# A nanobody against a bacterial CoA-binding domain-containing protein

The target is a CoA-binding domain-containing protein from bacteria.

Target sequence: MNSSKRVLIVGASDKPDRYAHKALVALRHHGHGVVLVHPRLKEIDGLPVHADISDVTEPVDTVTMYVSPAISSGLAEKFIALKPQRVIFNPGSENPELESQLAAAGIHPEEACTLVLLATGQF

Starting nanobody, numbered sequentially along the chain: QLQLVESGGGLVQAGGSLRLSCTASGSVDIMGWFRQGPGKEREFVAVILIGFGSTYYVDSVKGRFTISRDNAKNTLYLQMNSLKSEDTAVYYCAAEGFSKGSFFDYWGKGTRVTVSS

Folding the sequences together gives this model.
């Protein structure tokens, strides 16, 4: 846990009881940078929010996925263009087809809970 | 505000079983068990995401311990089977709260488990 990462949250939320918002808070507490994507929100906790993954210009180490497979099934090319090291599929976001496409492109898919990884020192 | 009360600890012979309980005074979505053995740092044991039902375990307890929840009783359980002397610890129930982003802000006072060989 000694190195800071830049983490893209797909499905970012401003609602404190949502896992995506809890992940935002926990990632920052652990010293990581966050990049936020949501189709409608412009700001969460004073941080800017991108409307689309294609608008992200910062280098991203890790993507943490909080959207359903129905939403994520169209995103493979955007993740491949982004070239993160890994994409974490949180519970409820698992997408085997997308995971296979990412793996074939050299991007590591990981089915895990970002909050548990942070809380246990495994992020 | 949230109070967590553990029970079910005790003395058990190696190879035996115990079931720990944790009653919560209110609703939370993420709960877990941690333990602290003699002279050791507190370590993660198991976590449950109550809404999803997903469970996560430290490797040393996989296949032996099961975390579960009774939603009607607002009670978290840890079923501990095939107990080993190294499982001797005070076991703490923990629940999510994001005071300064530390994730597990609510803790019980613990229940002692001693595994004799």
């Amino acid at each position: 846990m000694n190195s800071s990462k830049r983490v893209l949250i797909v499905g970012a939320s401003d609602k404190p009881d949502r896992y995506a918002h809890k992940a935002l808070v926990a990632l920052r507490h652990h010293g990581h940078g966050v990049v936020l994507v949501h189709p409608r929100l412009k700001e969460i906790d004073g941080l800017p929010v991108h409307a689309d993954i294609s608008d992200v210009t910062e280098p991203v180490d890790t993507v943490t996925m909080y959207v359903s497979p129905a939403i994520s099934s169209g995103l493979a090319e955007k993740f491949i263009a982004l070239k993160p090291q890994r994409v974490i599929f949180n519970p409820g976001s698992e997408n085997p087809e997308l995971e296979s496409q990412l793996a074939a492109a050299g991007i590591h898919p990981e089915e895990a809970c970002t909050l548990v990884l942070l809380a246990t020192g495994q992020f | 505000q949230l109070q967590l009360v553990e029970s079910g600890g005790g003395l058990v012979q190696a190879g035996g079983s115990l079931r720990l309980s944790c009653t919560a005074s209110g609703s939370v979505d993420i709960m877990g068990w941690f333990r602290q053995g003699p002279g050791k740092e507190r370590e993660f044991v198991a976590v449950i995401l109550i809404g999803f039902g997903s469970t996560y375990y430290v490797d040393s307890v996989k296949g032996r311990f099961t975390i579960s929840r009774d939603n009607a009783k607002n009670t978290l359980y840890l079923q501990m089977n095939s107990l080993k002397s190294e499982d001797t610890a005070v076991y703490y129930c923990a629940a999510e709260g994001f005071s300064k982003g530390s994730f597990f802000d609510y803790w019980g006072k613990g229940t002692r488990v001693t595994v004799s060989s």

All structures and outcomes here are computed rather than measured, with binding predicted from a model's interface score.

## CDR3 and CDR2 against the target's helices and loops

The first mutant changes G to Y at position 101, in CDR3, where the glycine only grazes target V25, A26 and H29. It is inferior to the starting design by the score. The model cannot place it confidently, so there are no new contacts to explain why. The starting design remains the incumbent, the best design so far.

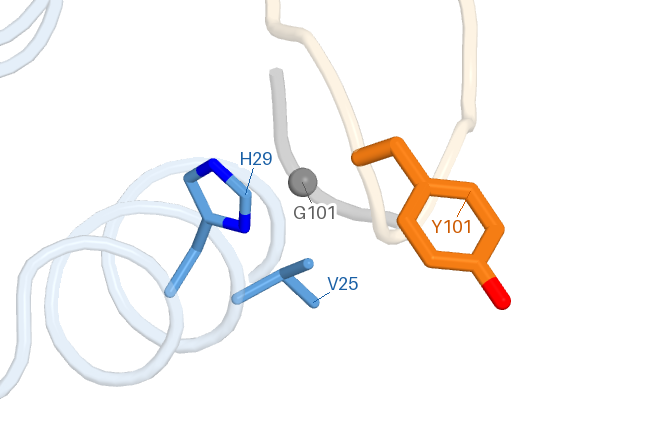
G to Y at position 101 near target V25 and H29, with the mutant laid onto the earlier pose, the old side chain gray, the new one orange and target residues blue. In every panel, a dashed line is a polar contact in that particular model; the discussion ignores those that don't recur across predictions.

Next comes S to R at position 54, in CDR2, where the serine lightly touches target P91. This mutation is predicted to strengthen binding and is carried forward. The arginine lies against P91 and forms a salt bridge with target E94. Its length probably serves twice, covering the proline ring and bringing a positive charge within reach of the glutamate.

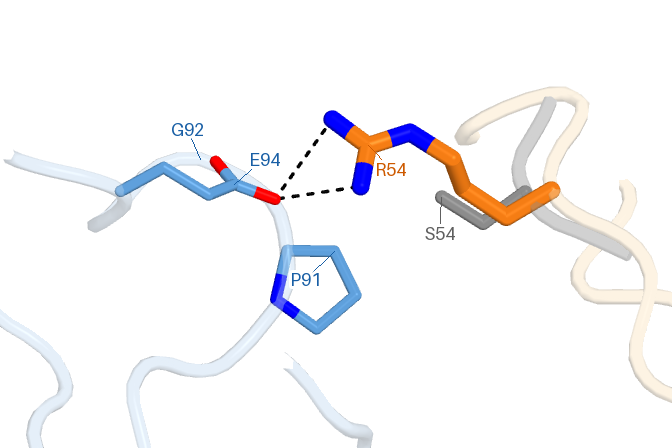
S to R at position 54, with target P91, G92 and E94.

Two CDR3 mutations arrive together, S to G at position 99 and F to G at position 103. The serine has no stable target contact, while the phenylalanine rests on target L115 and A119. The mutant is superior by the score and becomes the incumbent. G99 still has no partner, G103 just brushes A119, and binder I30 loses its contact with target Y19. Lost contacts do not explain a gain. The glycines may let the loop settle more comfortably, but neither can be credited alone.

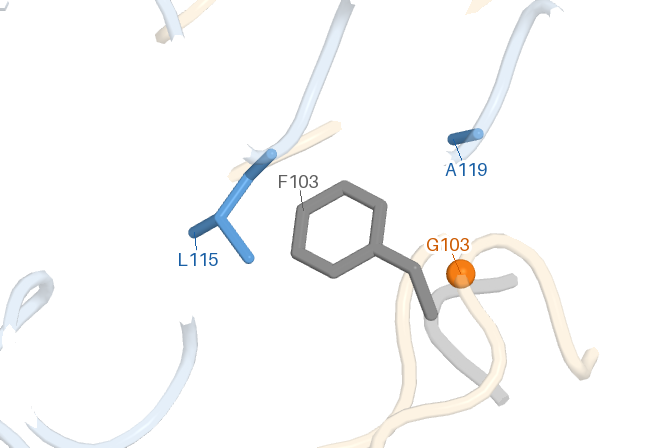
F to G at position 103, with target L115 and A119.

## The helical surfaces around target H29 and A119

The mutation G to M at position 101 replaces a glycine that now skims target V25, A26, H29 and H30. The mutant is expected to be a much weaker binder and is dropped. Methionine makes only glancing contact with V25, A26 and H29, so in this background it may cost the loop flexibility while adding little packing.

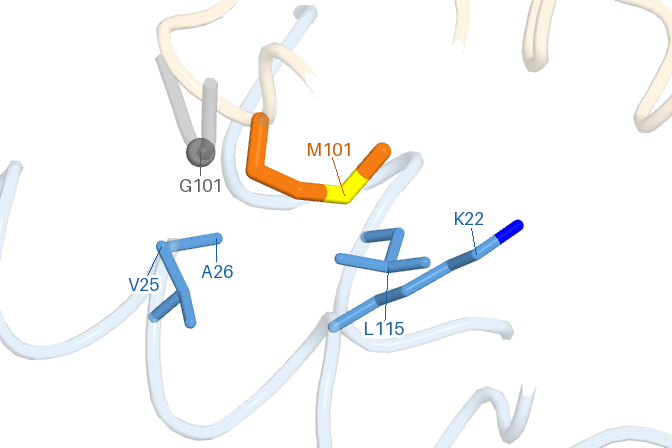
G to M at position 101, with target K22, V25, A26 and L115.

Another mutant pairs I to M at position 30, in CDR1, with G to M at position 101. In the incumbent, I30 sits against target L115, and G101 lightly touches the helix carrying target H29. By the score, the pair is far inferior. M30 meets target V116 and A119, M101 meets target K22 and V25, and binder F44 gains target Q122. A longer list of contacts need not mean a better fit.

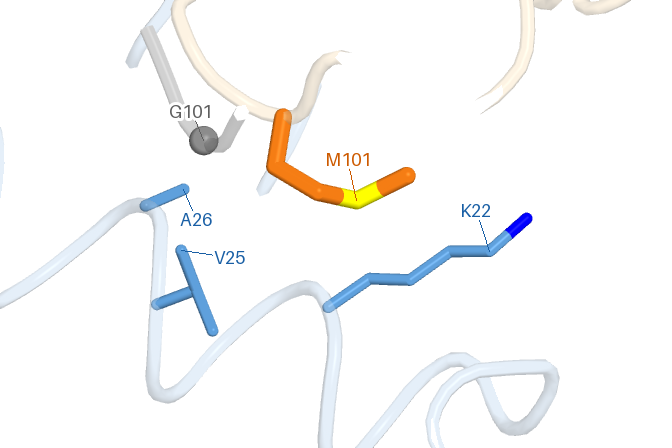
G to M at position 101, with target K22, V25 and A26.

The next combines G to D at position 51 with S to L at position 102. G51 has no steady partner, and S102 rests on target H29. Together they are predicted to weaken binding greatly. D51 grazes target Y19, while L102 keeps the H29 contact. An aspartate with no countercharge may sit poorly here, or CDR2 may need glycine's flexibility.

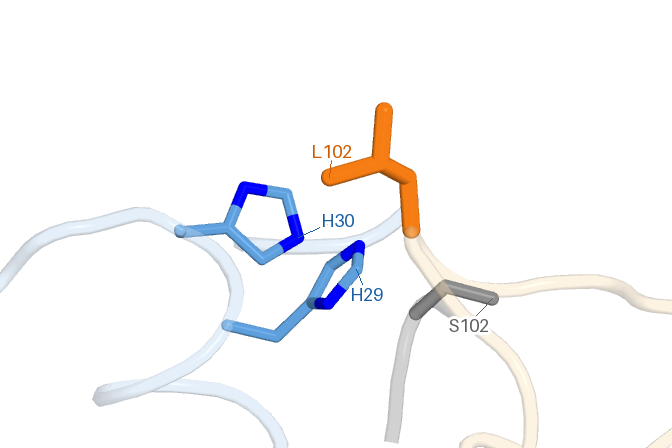
S to L at position 102, with target H29 and H30.

Now I to M at position 30 is made alone, replacing the isoleucine that leans on target L115. A much weaker binder is expected. The methionine contacts target A119 instead, and binder F44 again reaches target Q122. The compact, branched isoleucine probably fits this space better than a long, flexible chain does.

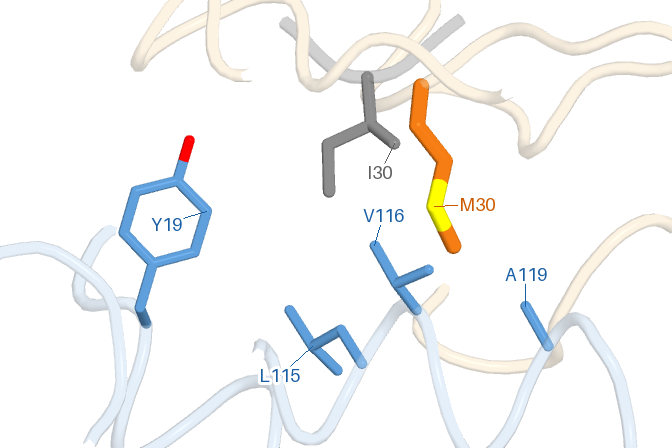
I to M at position 30, with target Y19, L115, V116 and A119.

Also tested alone is S to L at position 102, where the serine lies against target H29. This mutant is inferior by the score. Leucine touches the same histidine and gains no other partner, which suggests that a small polar group suits the spot better than a larger hydrophobic one.

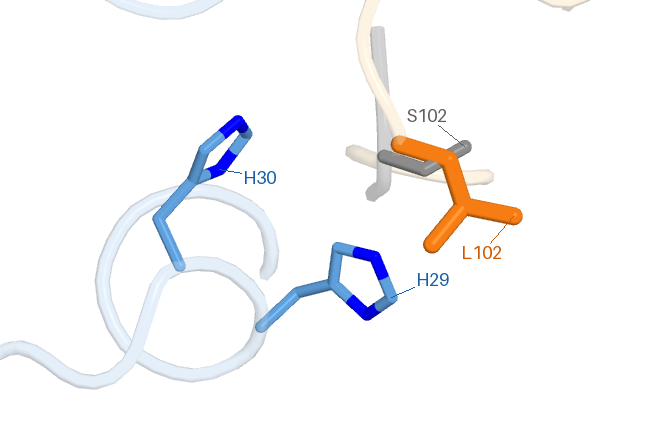
S to L at position 102, beside target H29 and H30.

Further along CDR3, F to P at position 104 replaces a ring that covers target A119. The change is predicted to weaken binding sharply. Proline holds no lasting target contact, and binder S102 loses target H29 as well. Besides removing hydrophobic surface, proline restricts the backbone and may reshape the loop.

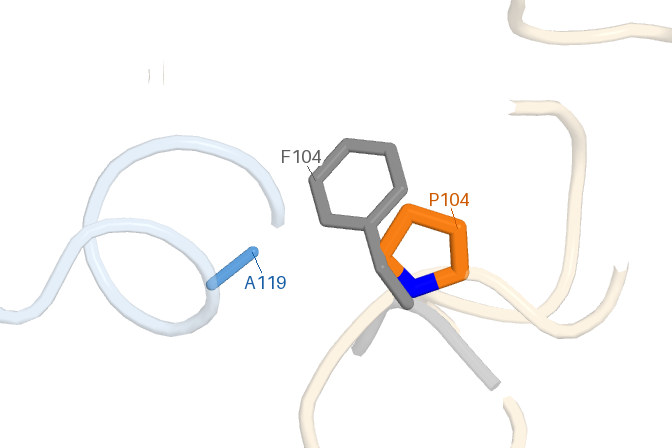
F to P at position 104, with target A119.

## CDR2, CDR3 and the target surface from K22 to E94

One mutant joins G to S at position 53 with S to L at position 102. The glycine has no regular target contact, and the serine touches target H29. The result is far inferior by the score. S53 finds no partner, L102 stays on H29, and binder F44 picks up target Q122. Because the loss exceeds that of the leucine alone, G53 may matter to the shape of the CDR2 turn.

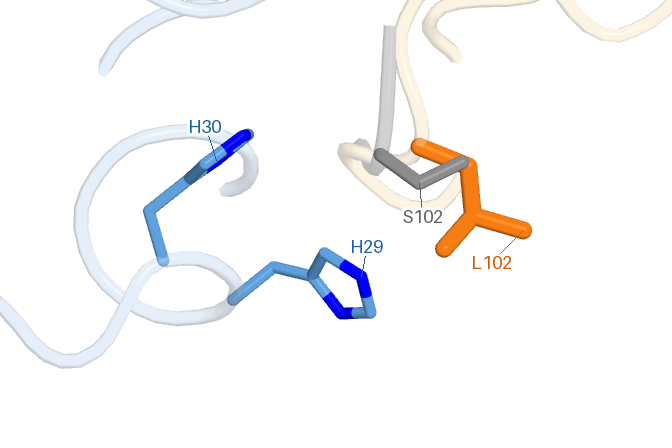
S to L at position 102, near target H29 and H30.

The following mutant carries R to A at position 54 and F to L at position 98. R54 contacts target P91 and pairs with target E94, while F98 lies along target K22. It is expected to be a far weaker binder. A54 retains P91 without the salt bridge, and L98 has no steady partner, although binder Y56 gains target A112. Either lost interaction could contribute.

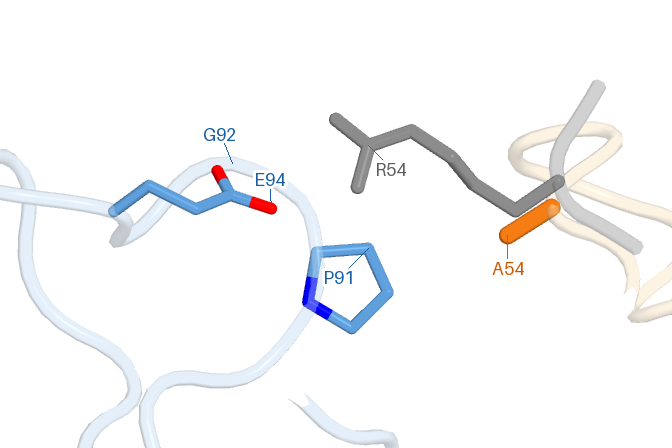
R to A at position 54, with target P91, G92 and E94.

Neighbors change together in G to M at position 101 and S to L at position 102. The glycine brushes target V25, A26, H29 and H30, and the serine sits on H29. The combination is predicted to weaken binding greatly. M101 lies against target K22, L102 keeps H29, and binder F44 adds target Q122. Each mutation is unfavorable alone, and these contacts apparently do not compensate.

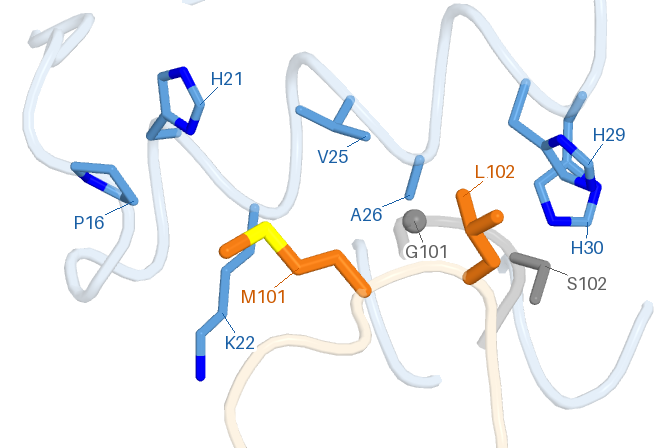
G to M at position 101 and S to L at position 102, with target residues including K22, V25 and H29.

Next, V to S at position 28, in CDR1, accompanies G to M at position 101. V28 has no stable target contact, and G101 skirts the helix around target H29. The mutant is inferior by the score, so the incumbent stays. S28 makes no steady contact either, and M101 only grazes H29. The loss is milder than with the methionine alone, for reasons the contacts do not reveal.

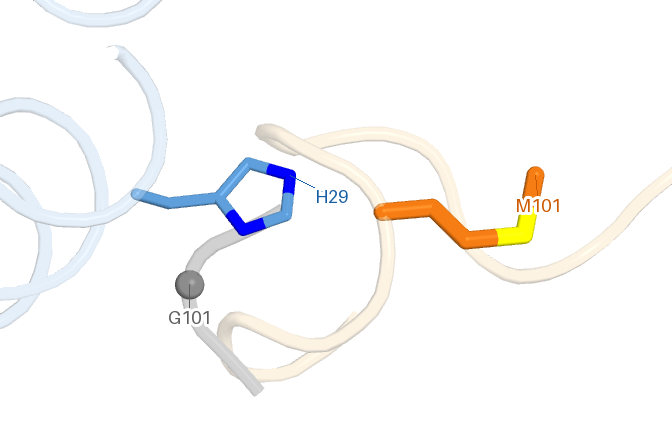
G to M at position 101 near target H29, with the old binder laid onto the new pose.

On the CDR2 side, R to H at position 54 comes with Y to F at position 56. The arginine engages target P91 and E94, and the tyrosine covers target C113 and V116. The expectation is a much weaker binder. H54 keeps P91 but loses the salt bridge, while F56 keeps both partners and adds P91. Binder L49 gains target Y19, and binder F52 leaves P91 and forms a backbone hydrogen bond to Y19. Histidine is shorter than arginine and mostly neutral, so the missing charge pair is a likely cause, though the phenylalanine's effect cannot be separated.

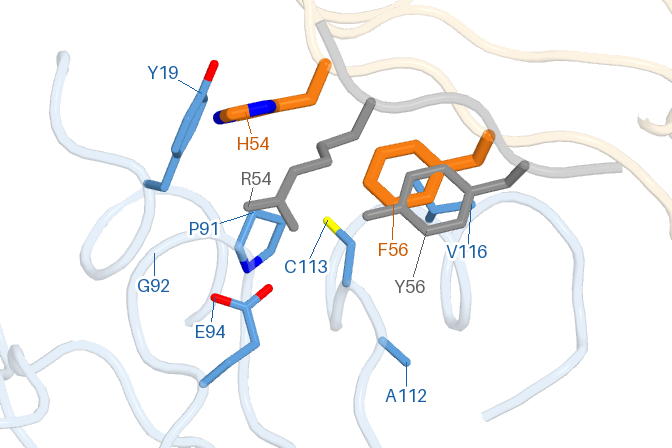
R to H at position 54 and Y to F at position 56, with target residues including P91, E94, C113 and V116.

In CDR3, E to A at position 96 is combined with G to M at position 101. E96 forms a salt bridge with target K22 in the starting design but has no steady partner in the incumbent, where G101 lightly touches target V25, A26, H29 and H30. This pair is predicted to strengthen binding, and both mutations enter the incumbent. A96 has no stable contact, M101 brushes H29, and binder F44 gains target Q122. That last contact also appears in inferior mutants, so it is a poor explanation. Since the methionine alone is strongly unfavorable, the alanine makes the difference in this background, perhaps by removing an unpaired charge. It is not tested alone.

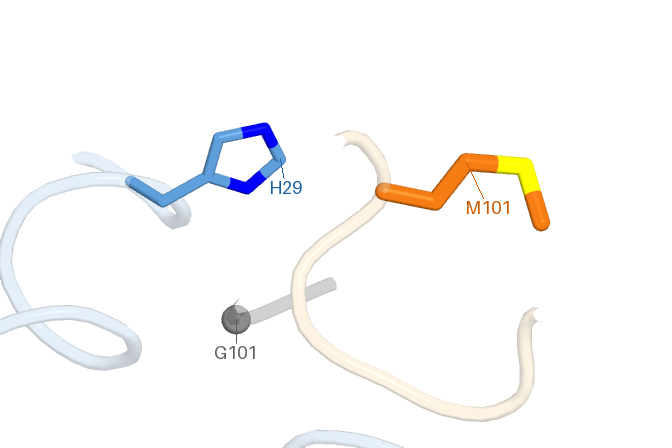
G to M at position 101 beside target H29, with the old binder laid onto the new pose.

## The strand facing target C113 and V116

Here V to Y at position 47 is paired with L to I at position 49. The valine rests on target V116 and the leucine on target C113. The mutant is far inferior by the score and is discarded. No reliable pose emerges, so its contacts are unknown. Tyrosine may be too bulky for the valine's space, but the isoleucine could also contribute.

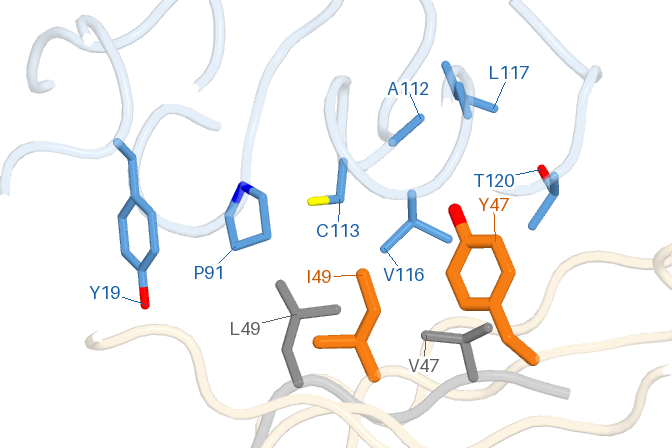
V to Y at position 47 and L to I at position 49, with target residues including C113, V116 and T120.

## The whole interface

The best design overall carries S to R at position 54, E to A at position 96, S to G at position 99, G to M at position 101 and F to G at position 103. It is expected to be a much stronger binder than the starting design, and its interface is modelled with moderate confidence.

Final sequence: QLQLVESGGGLVQAGGSLRLSCTASGSVDIMGWFRQGPGKEREFVAVILIGFGRTYYVDSVKGRFTISRDNAKNTLYLQMNSLKSEDTAVYYCAAAGFGKMSGFDYWGKGTRVTVSS

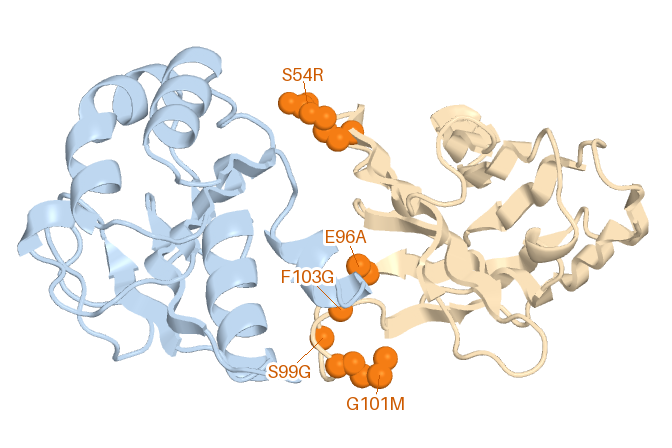
The final complex, with the target pale blue, the binder pale orange and side chains that differ from the start as orange spheres.

The predictions favor a largely hydrophobic binder surface over target A112 to Q122. Binder V47, L49 and Y56 together cover target A112, C113 and V116. Binder F98 meets target L115, F104 meets A119, and F44 meets T120 and Q122. Target Y19 is held by binder I30 and F52 and by a hydrogen bond from binder D29. Of these binder positions, only 30 and 104 are tested singly, and they favor a branched aliphatic chain and an aromatic ring, respectively.

Beside this surface, the predictions favor a long, positive side chain at binder position 54 to reach target E94, and a small polar one at 102 against target H29. In CDR3 they favor glycines at 99 and 103 as a pair, and methionine at 101 only alongside alanine at 96. They disfavor methionine at 30, leucine at 102 and proline at 104, as well as the combinations that replace G51, G53 or R54, or V47 together with L49.